The target is a ChrR-like cupin domain-containing protein from Pseudomonadota, and the sequence used may be one domain of it.

Target sequence: MFKTALKAISAAALIALSTAAFAGGDEDHMTQLKDIEWTQFGNTPLHLSVLWGDRETGPYGMYLKIPGGFHVVEHGHTNTYYAVTIQGQWEHTRAGKKEVLPVGSFVMQPGEEFHDDACVGPKDCILLVVQNGKGDVLLPQ

Starting minibinder, 63 residues: MKKVVASYLKVGDRYLYWLYEVDPDGWMEYIGAFIDDEPDEELRRRAESGELTREEAEALAAR

In silico complex, binder last:
């Protein structure tokens, strides 16, 4: 008798949770690419703009701009990233494979694996980068 | 006129340096990179003042 009433409450909760997951919210932030505000990354020609989350503390998404002709030498990250080429010709090298990745190309880069990046140019490269944890840089020994 | 530029990123206790030429249109030609245990203020000063040559940058990147 008593356990039957508990099941009815659970069903209602699941419906509400599903609605919240797809609502998207009234505060949706929309920014055109031309209006992105870039921040220099360290003393490098790389620029970034965090779109959501906090790169220093947890999961985030950003635009990363690599100037045409610049090489981001071999490095790694603690956390896996997912990236899409938004502009330019992104060259990505991992596990001995070098690929030139035009607009629309997708990469899943495993965490802790060393890889290389470059922008073939002449246009600057812009990547959407999503990371399931905080950002960092690891250097080979 | 092209200029040699030195850029860097601090990674833990180490510094990753990049060396490249920048032409008047902003195009970057990568020369090389190296890791150092200490910041190199003199390298940065020489690059900013135009004292760093392409040949010197190539030599630095080879070490």
């Amino acid at each position: 008798m008593f356990k039957t009433a508990l099941k009815a409450i659970s069903a209602a909760a699941l419906i509400a949770l599903s609605t919240a997951a797809f609502a998207g919210g009234d505060e949706d932030h929309m920014t055109q690419l031309k209006d992105i505000e870039w921040t220099q990354f360290g003393n490098t020609p790389l620029h970034l703009s965090v779109l959501w989350g906090d790169r220093e503390t947890g999961p985030y998404g950003m635009y990363l701009k690599i100037p045409g002709g610049f090489h981001v030498v071999e490095h790694g990250h603690t956390n896996t990233y997912y990236a899409v080429t938004i502009q330019g010709q992104w060259e990505h090298t991992r596990a001995g494979k070098k690929e030139v990745l035009p607009v629309g190309s997708f990469v899943m880069q495993p965490g802790e694996e060393f890889h290389d990046d470059a922008c073939v140019g002449p246009k600057d490269c812009i990547l959407l980068v999503v990371q399931n944890g905080k950002g960092d840089v690891l250097l080979p020994q | 006129m092209k200029k040699v530029v030195a850029s860097y990123l601090k990674v833990g206790d180490r510094y990753l340096y990049w060396l490249y030429e920048v032409d008047p249109d902003g195009w970057m030609e990568y020369i090389g990179a190296f890791i150092d245990d200490e910041p190199d203020e003199e390298l940065r000063r020489r690059a900013e003042s135009g004292e760093l040559t392409r040949e010197e940058a190539e030599a630095l990147a080879a070490r």

The site lay in the target's loops, around F41–P45, P67–V73 and V137–Q141. Every structure and binding outcome here was computed, not measured. Each mutant was built on the baseline, the best design up to that point, and all substitutions were in the binder.

## Mutant 1: L9R+M28F

L9, in the binder's first strand, rested against target F41 and V137, and M28, in the third, against target P45, P67 and F70. Predicted affinity fell far below the baseline, and the pair was dropped. The mutant could not be placed reliably on the target. A charge among nonpolar groups or a rigid ring replacing flexible methionine could have been responsible.

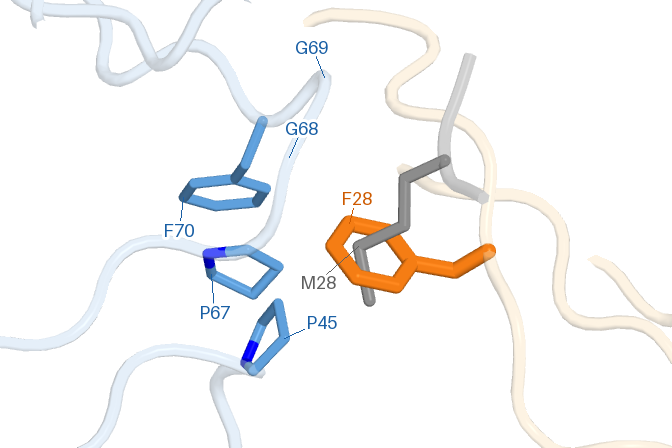
M28F near target P45, P67 and F70, with the old side chain gray, the new one orange and target residues blue. In every panel, a dashed line is a polar contact in that particular model; the text follows the consensus of the predictions, so the two can differ.

## Mutant 2: W18Y+W27K

W18, in the second strand, contacted target T44, F70 and V73 and hydrogen-bonded to the H71 backbone. W27, in the third, lay against target G68, G69 and V120–P122. In comparison to the baseline, the mutant showed about the same predicted affinity and was not kept. Y18 retained the packing and bonded to the target's V72 backbone instead. K27 made no lasting contact, while binder R14 gained a bond to the target's L139 backbone. Tyrosine could apparently fill a similar role at 18.

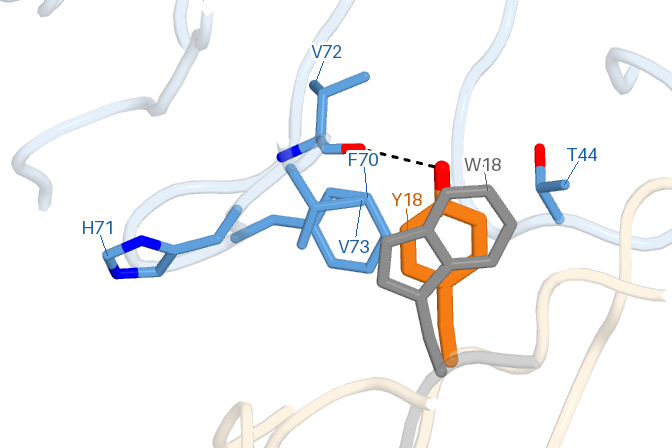
W18Y with target T44 and F70–V73.

## Mutant 3: Y20L+W27H

Y20, in the second strand, touched target P45 and F70, and W27 covered target G68, G69 and V120–P122. In this model, the pair appeared to leave the binder better at binding, and it became the baseline. L20 retained only F70, H27 made no lasting contact, and binder R14 bonded to the target's L139 backbone. Neither substitution could be credited alone, but W27's contacts seemed dispensable.

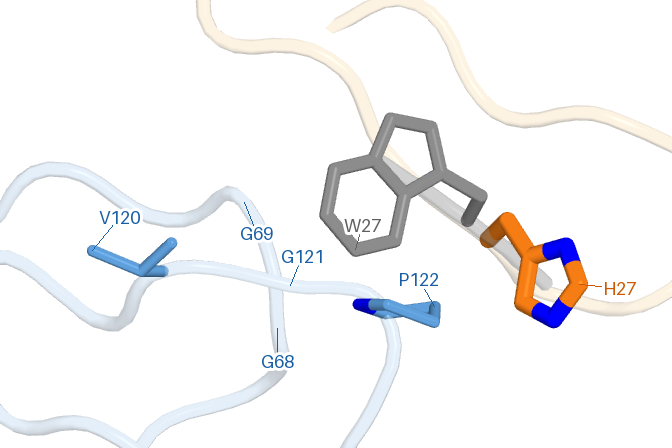
W27H with target G68, G69 and V120–P122.

## Mutant 4: A6K

A6, in the first strand, only grazed target N43. Predicted affinity declined, and the baseline stood. K6 found no lasting partner, although binder S7 gained a hydrogen bond to the target's N43 backbone. The contacts did not explain the decline.

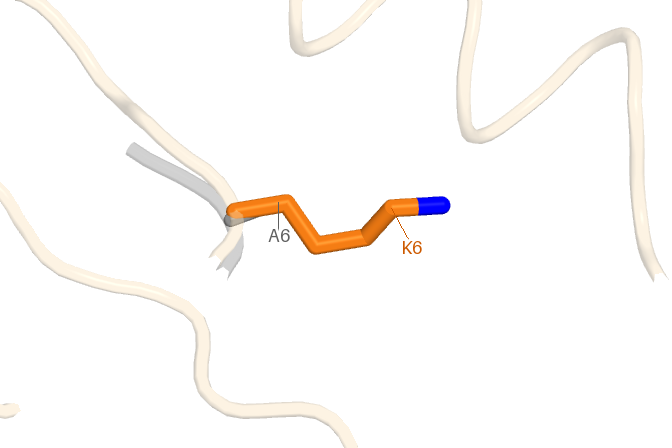
A6K, with no target residue close enough to draw.

## Mutant 5: A33M

A33, in the third strand, sat against target V73. Compared with the baseline, the mutant showed a large predicted loss of affinity and was discarded. No dependable binding arrangement emerged. Alanine's methyl group probably occupied a space too tight for methionine.

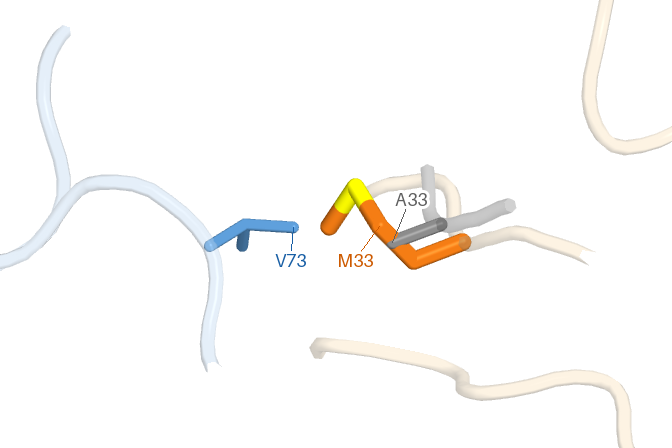
A33M beside target V73.

## Mutant 6: A6V

A6, with its marginal contact to target N43, was changed to valine. The model suggested better binding, and A6V was carried forward. V6 had no persistent target contact. Valine favors β-strands and may have steadied this one, though the contacts offered no explanation.

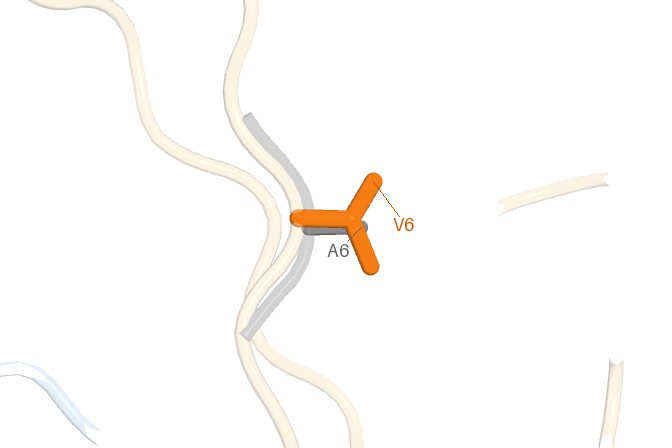
A6V, with no target residue near enough to show.

## Mutant 7: L9A

In the baseline, L9 nestled against target F41, T44 and V137. Predicted affinity dropped sharply, so leucine stayed. A9 merely brushed T44. Binder S7 traded its contact with target P45 for a bond to the N43 backbone, and binder W18 lost target V72 and V73. Leucine probably both filled a hydrophobic patch and positioned the nearby contacts.

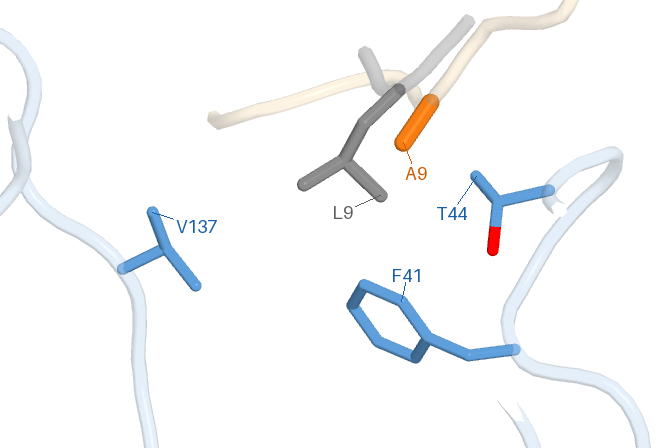
L9A with target F41, T44 and V137.

## Mutant 8: R44L

Binder R44, in the first helix, had no lasting contact with the target. Relative to the baseline, the mutant showed a gain in predicted affinity, and it was adopted. L44 made no lasting contact either. Any benefit was presumably indirect, perhaps through the binder's own packing or charge.

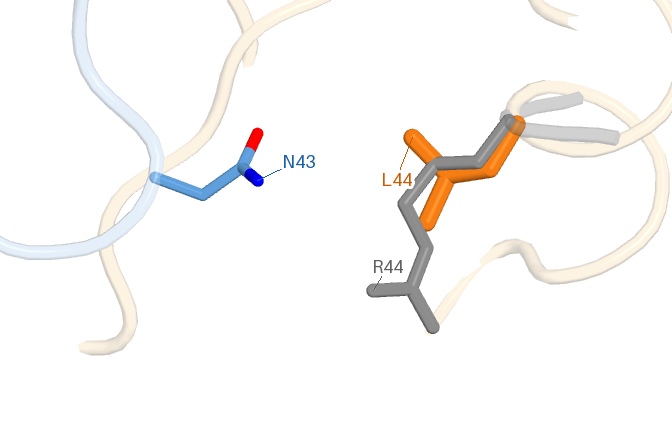
R44L with target N43.

## Mutant 9: V6A

V6, which grazed target N43 in this baseline, was returned to alanine. In the model, the binder appeared about as good at binding as before, and V6 was retained. A6 grazed N43 too. This cast doubt on valine's earlier advantage, at least with L44 present.

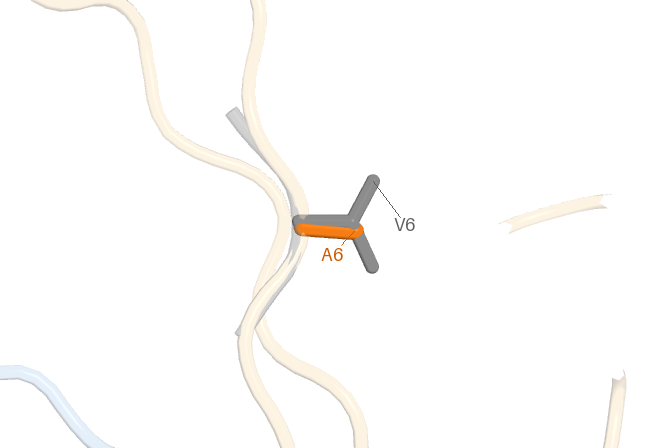
V6A, with no target residue within drawing range.

## Mutant 10: L20V

L20 leaned on target F70. Predicted affinity declined from the baseline, and the substitution was dropped. V20 still touched F70, but the shorter, β-branched side chain may have fitted the ring less closely.

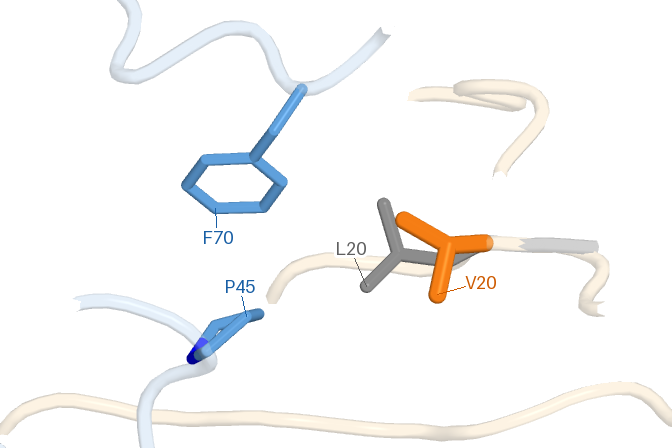
L20V with target P45 and F70.

## Mutant 11: Y30A

Y30, in the third strand, lay against target H71 and V73. Compared with the baseline, the mutant showed a loss of predicted affinity and was set aside. A30 only skimmed target G69 and H71. The likely cost was giving up the ring's packing with nothing to replace it.

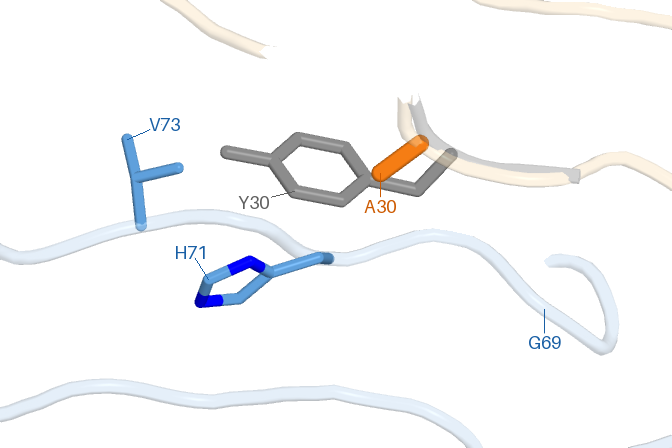
Y30A with target G69, H71 and V73.

## Mutant 12: L9I+E29D

L9 contacted target F41, T44 and V137, while E29, in the third strand, brushed target G69. In this model, the pair appeared to weaken binding, and it was not kept. I9 held F41 and V137 but lost T44, and D29 had no lasting contact. Binder S7 again exchanged target P45 for a bond to the N43 backbone. That echo of L9A suggested leucine's shape mattered, although E29D may have contributed.

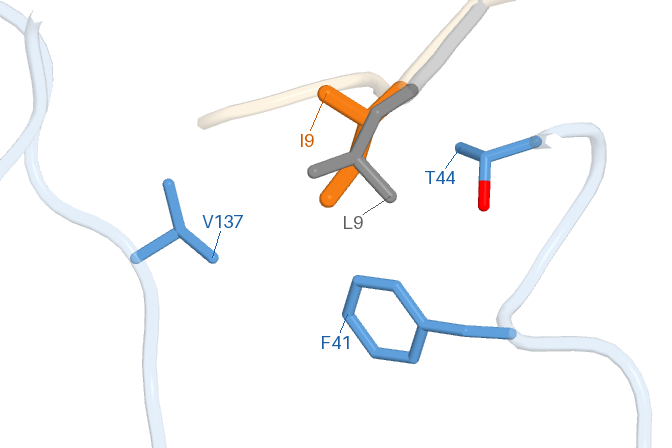
L9I with target F41, T44 and V137.

## Mutant 13: Y8A+V11P

In the first strand, Y8 lay against target N43 and shared a backbone hydrogen bond with it, while V11 touched target V137 and L139. Predicted affinity fell, leaving the baseline unchanged. A8 kept the bond without the packing, and P11 kept both partners. Binder S7 lost target P45, and binder L9 lost target V137. Removal of the ring, distortion of the strand by proline, or both could have loosened this edge.

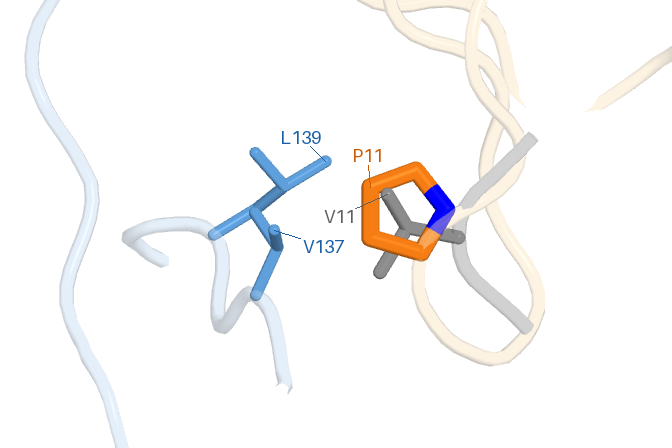
V11P with target V137 and L139.

## Mutant 14: Y30S

Y30, resting on target H71 and V73, was replaced with serine. Against the baseline, the mutant showed a gain in predicted affinity and took its place. S30 still touched H71, formed a backbone-to-backbone hydrogen bond with target G69, and also bonded to the backbones of G69 and H71. Since alanine had fared worse, small size alone seemed insufficient. The hydroxyl probably made the difference by engaging the loop's exposed backbone.

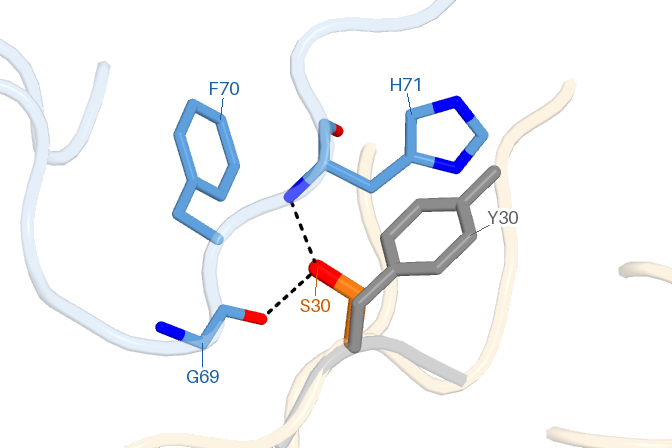
Y30S with target G69, F70 and H71, the old binder overlaid on the new pose.

## Mutant 15: V5E

V5, in the first strand, made no persistent target contact. The model left binding essentially unchanged, and valine stayed. E5 also lacked a lasting partner, which probably explained why a charge was tolerated.

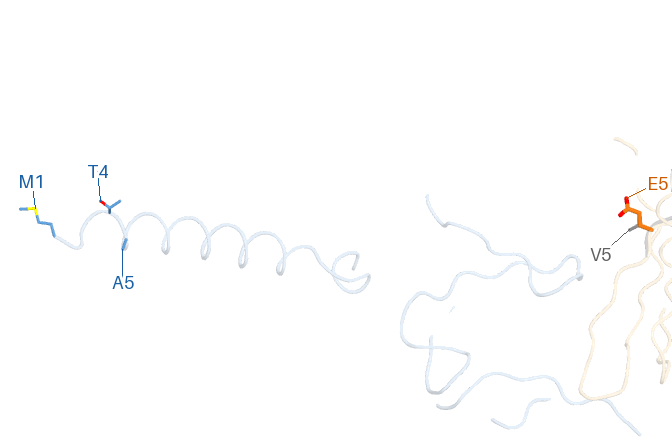
V5E with target M1, T4 and A5.

## Mutant 16: A33L+E48L

A33 abutted target V73, while E48, in the first helix, had no lasting contact. Predicted affinity fell steeply, and both substitutions were dropped. L33 still touched V73, and L48 found no partner. Binder M28 gained a backbone bond with target G68, but binder S30 lost its bonds to target G69, and binder R14 its bond to target L139. As with A33M, extra bulk may have disturbed the fit, though E48L was not tested separately.

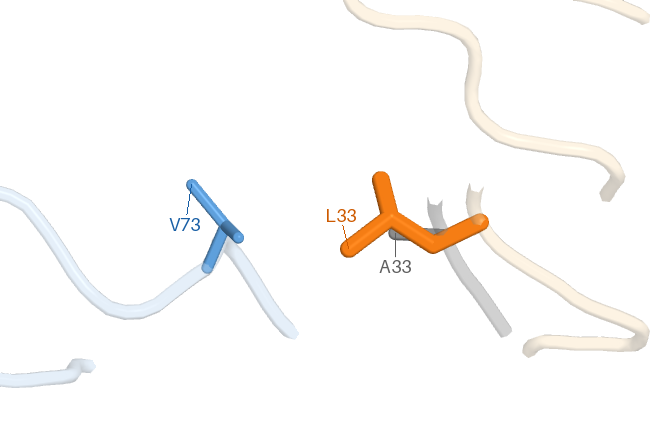
A33L beside target V73.

## Mutant 17: V6I+M28R

V6 had no lasting contact in this baseline, while M28 lay against target P45, P67 and F70. By comparison, the mutant showed a loss of predicted affinity and was not adopted. I6 brushed target N43, R28 retained only P45, and binder S30 lost a bond to the target's G69 backbone. Arginine plausibly suited this nonpolar patch poorly, but its effect was not isolated.

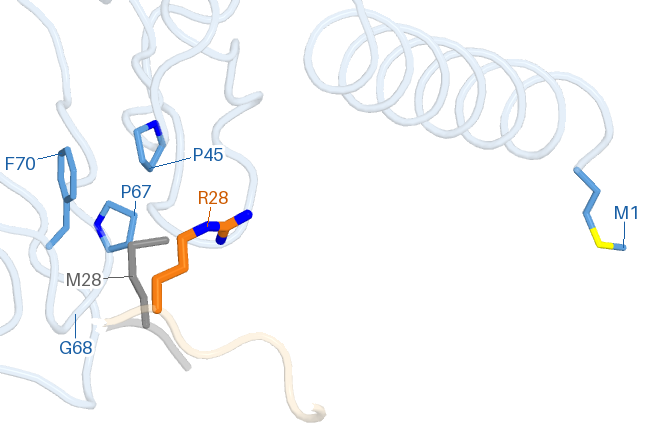
M28R with target M1, P45, P67, G68 and F70.

## Mutant 18: V6E

V6, without a persistent target partner, was changed to glutamate. In this model, the binder appeared worse at binding, so valine remained. E6 made no lasting contact, and the binder shifted on the target. Together with A6K, this suggested that either charge was unfavorable here, for reasons the contacts did not reveal.

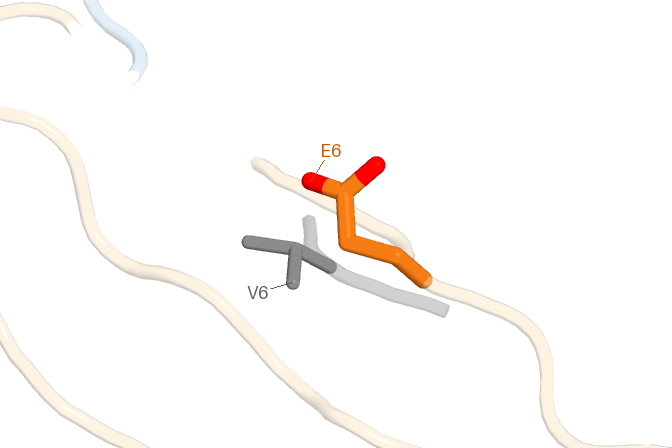
V6E, with no target residue close enough to draw.

## Overall best design

The best design was mutant 14, carrying A6V+Y20L+W27H+Y30S+R44L. It was predicted to bind far better than the starting design, with a confidently modelled interface.

Final sequence: MKKVVVSYLKVGDRYLYWLLEVDPDGHMESIGAFIDDEPDEELLRRAESGELTREEAEALAAR

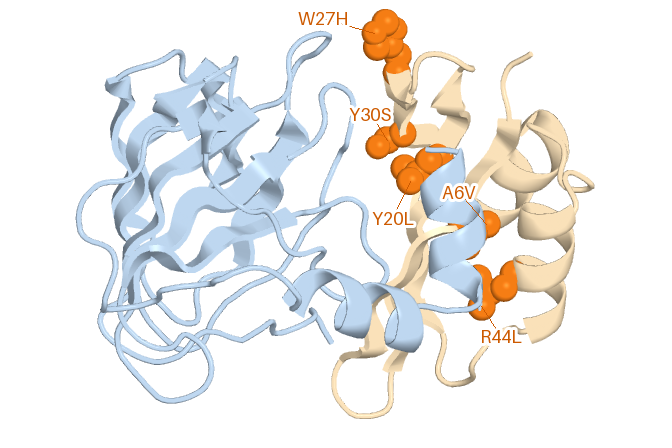
The final complex, with the target pale blue, the binder pale orange and side chains that differ from the start as orange spheres.

## What the target wants from a binder

The predictions favored a largely hydrophobic sheet face with hydrogen bonds to the target's loop backbones. Binder L9 was central, covering target F41, T44 and V137, and leucine was the best residue tried there. Binder V11, L16 and I35 supplied aliphatic packing around target L139, while binder R14 bonded to the L139 and P140 backbone. Binder Y8 paired with target N43, and binder S7 touched target P45.

Along the target's P67–V73 loop, the models favored an aromatic residue able to hydrogen-bond at binder position 18, leucine over valine at 20, methionine at 28, serine at 30 and alanine at 33. Tryptophan at 27 appeared unnecessary. Leucine at 44 helped without any lasting target contact.

The predictions argued against shrinking L9, enlarging A33, stripping position 30 to alanine, or charging position 6. Arginine at 9 or 28, phenylalanine at 28, isoleucine at 9, alanine at 8 and proline at 11 were also suspect, though each was tested only alongside another substitution.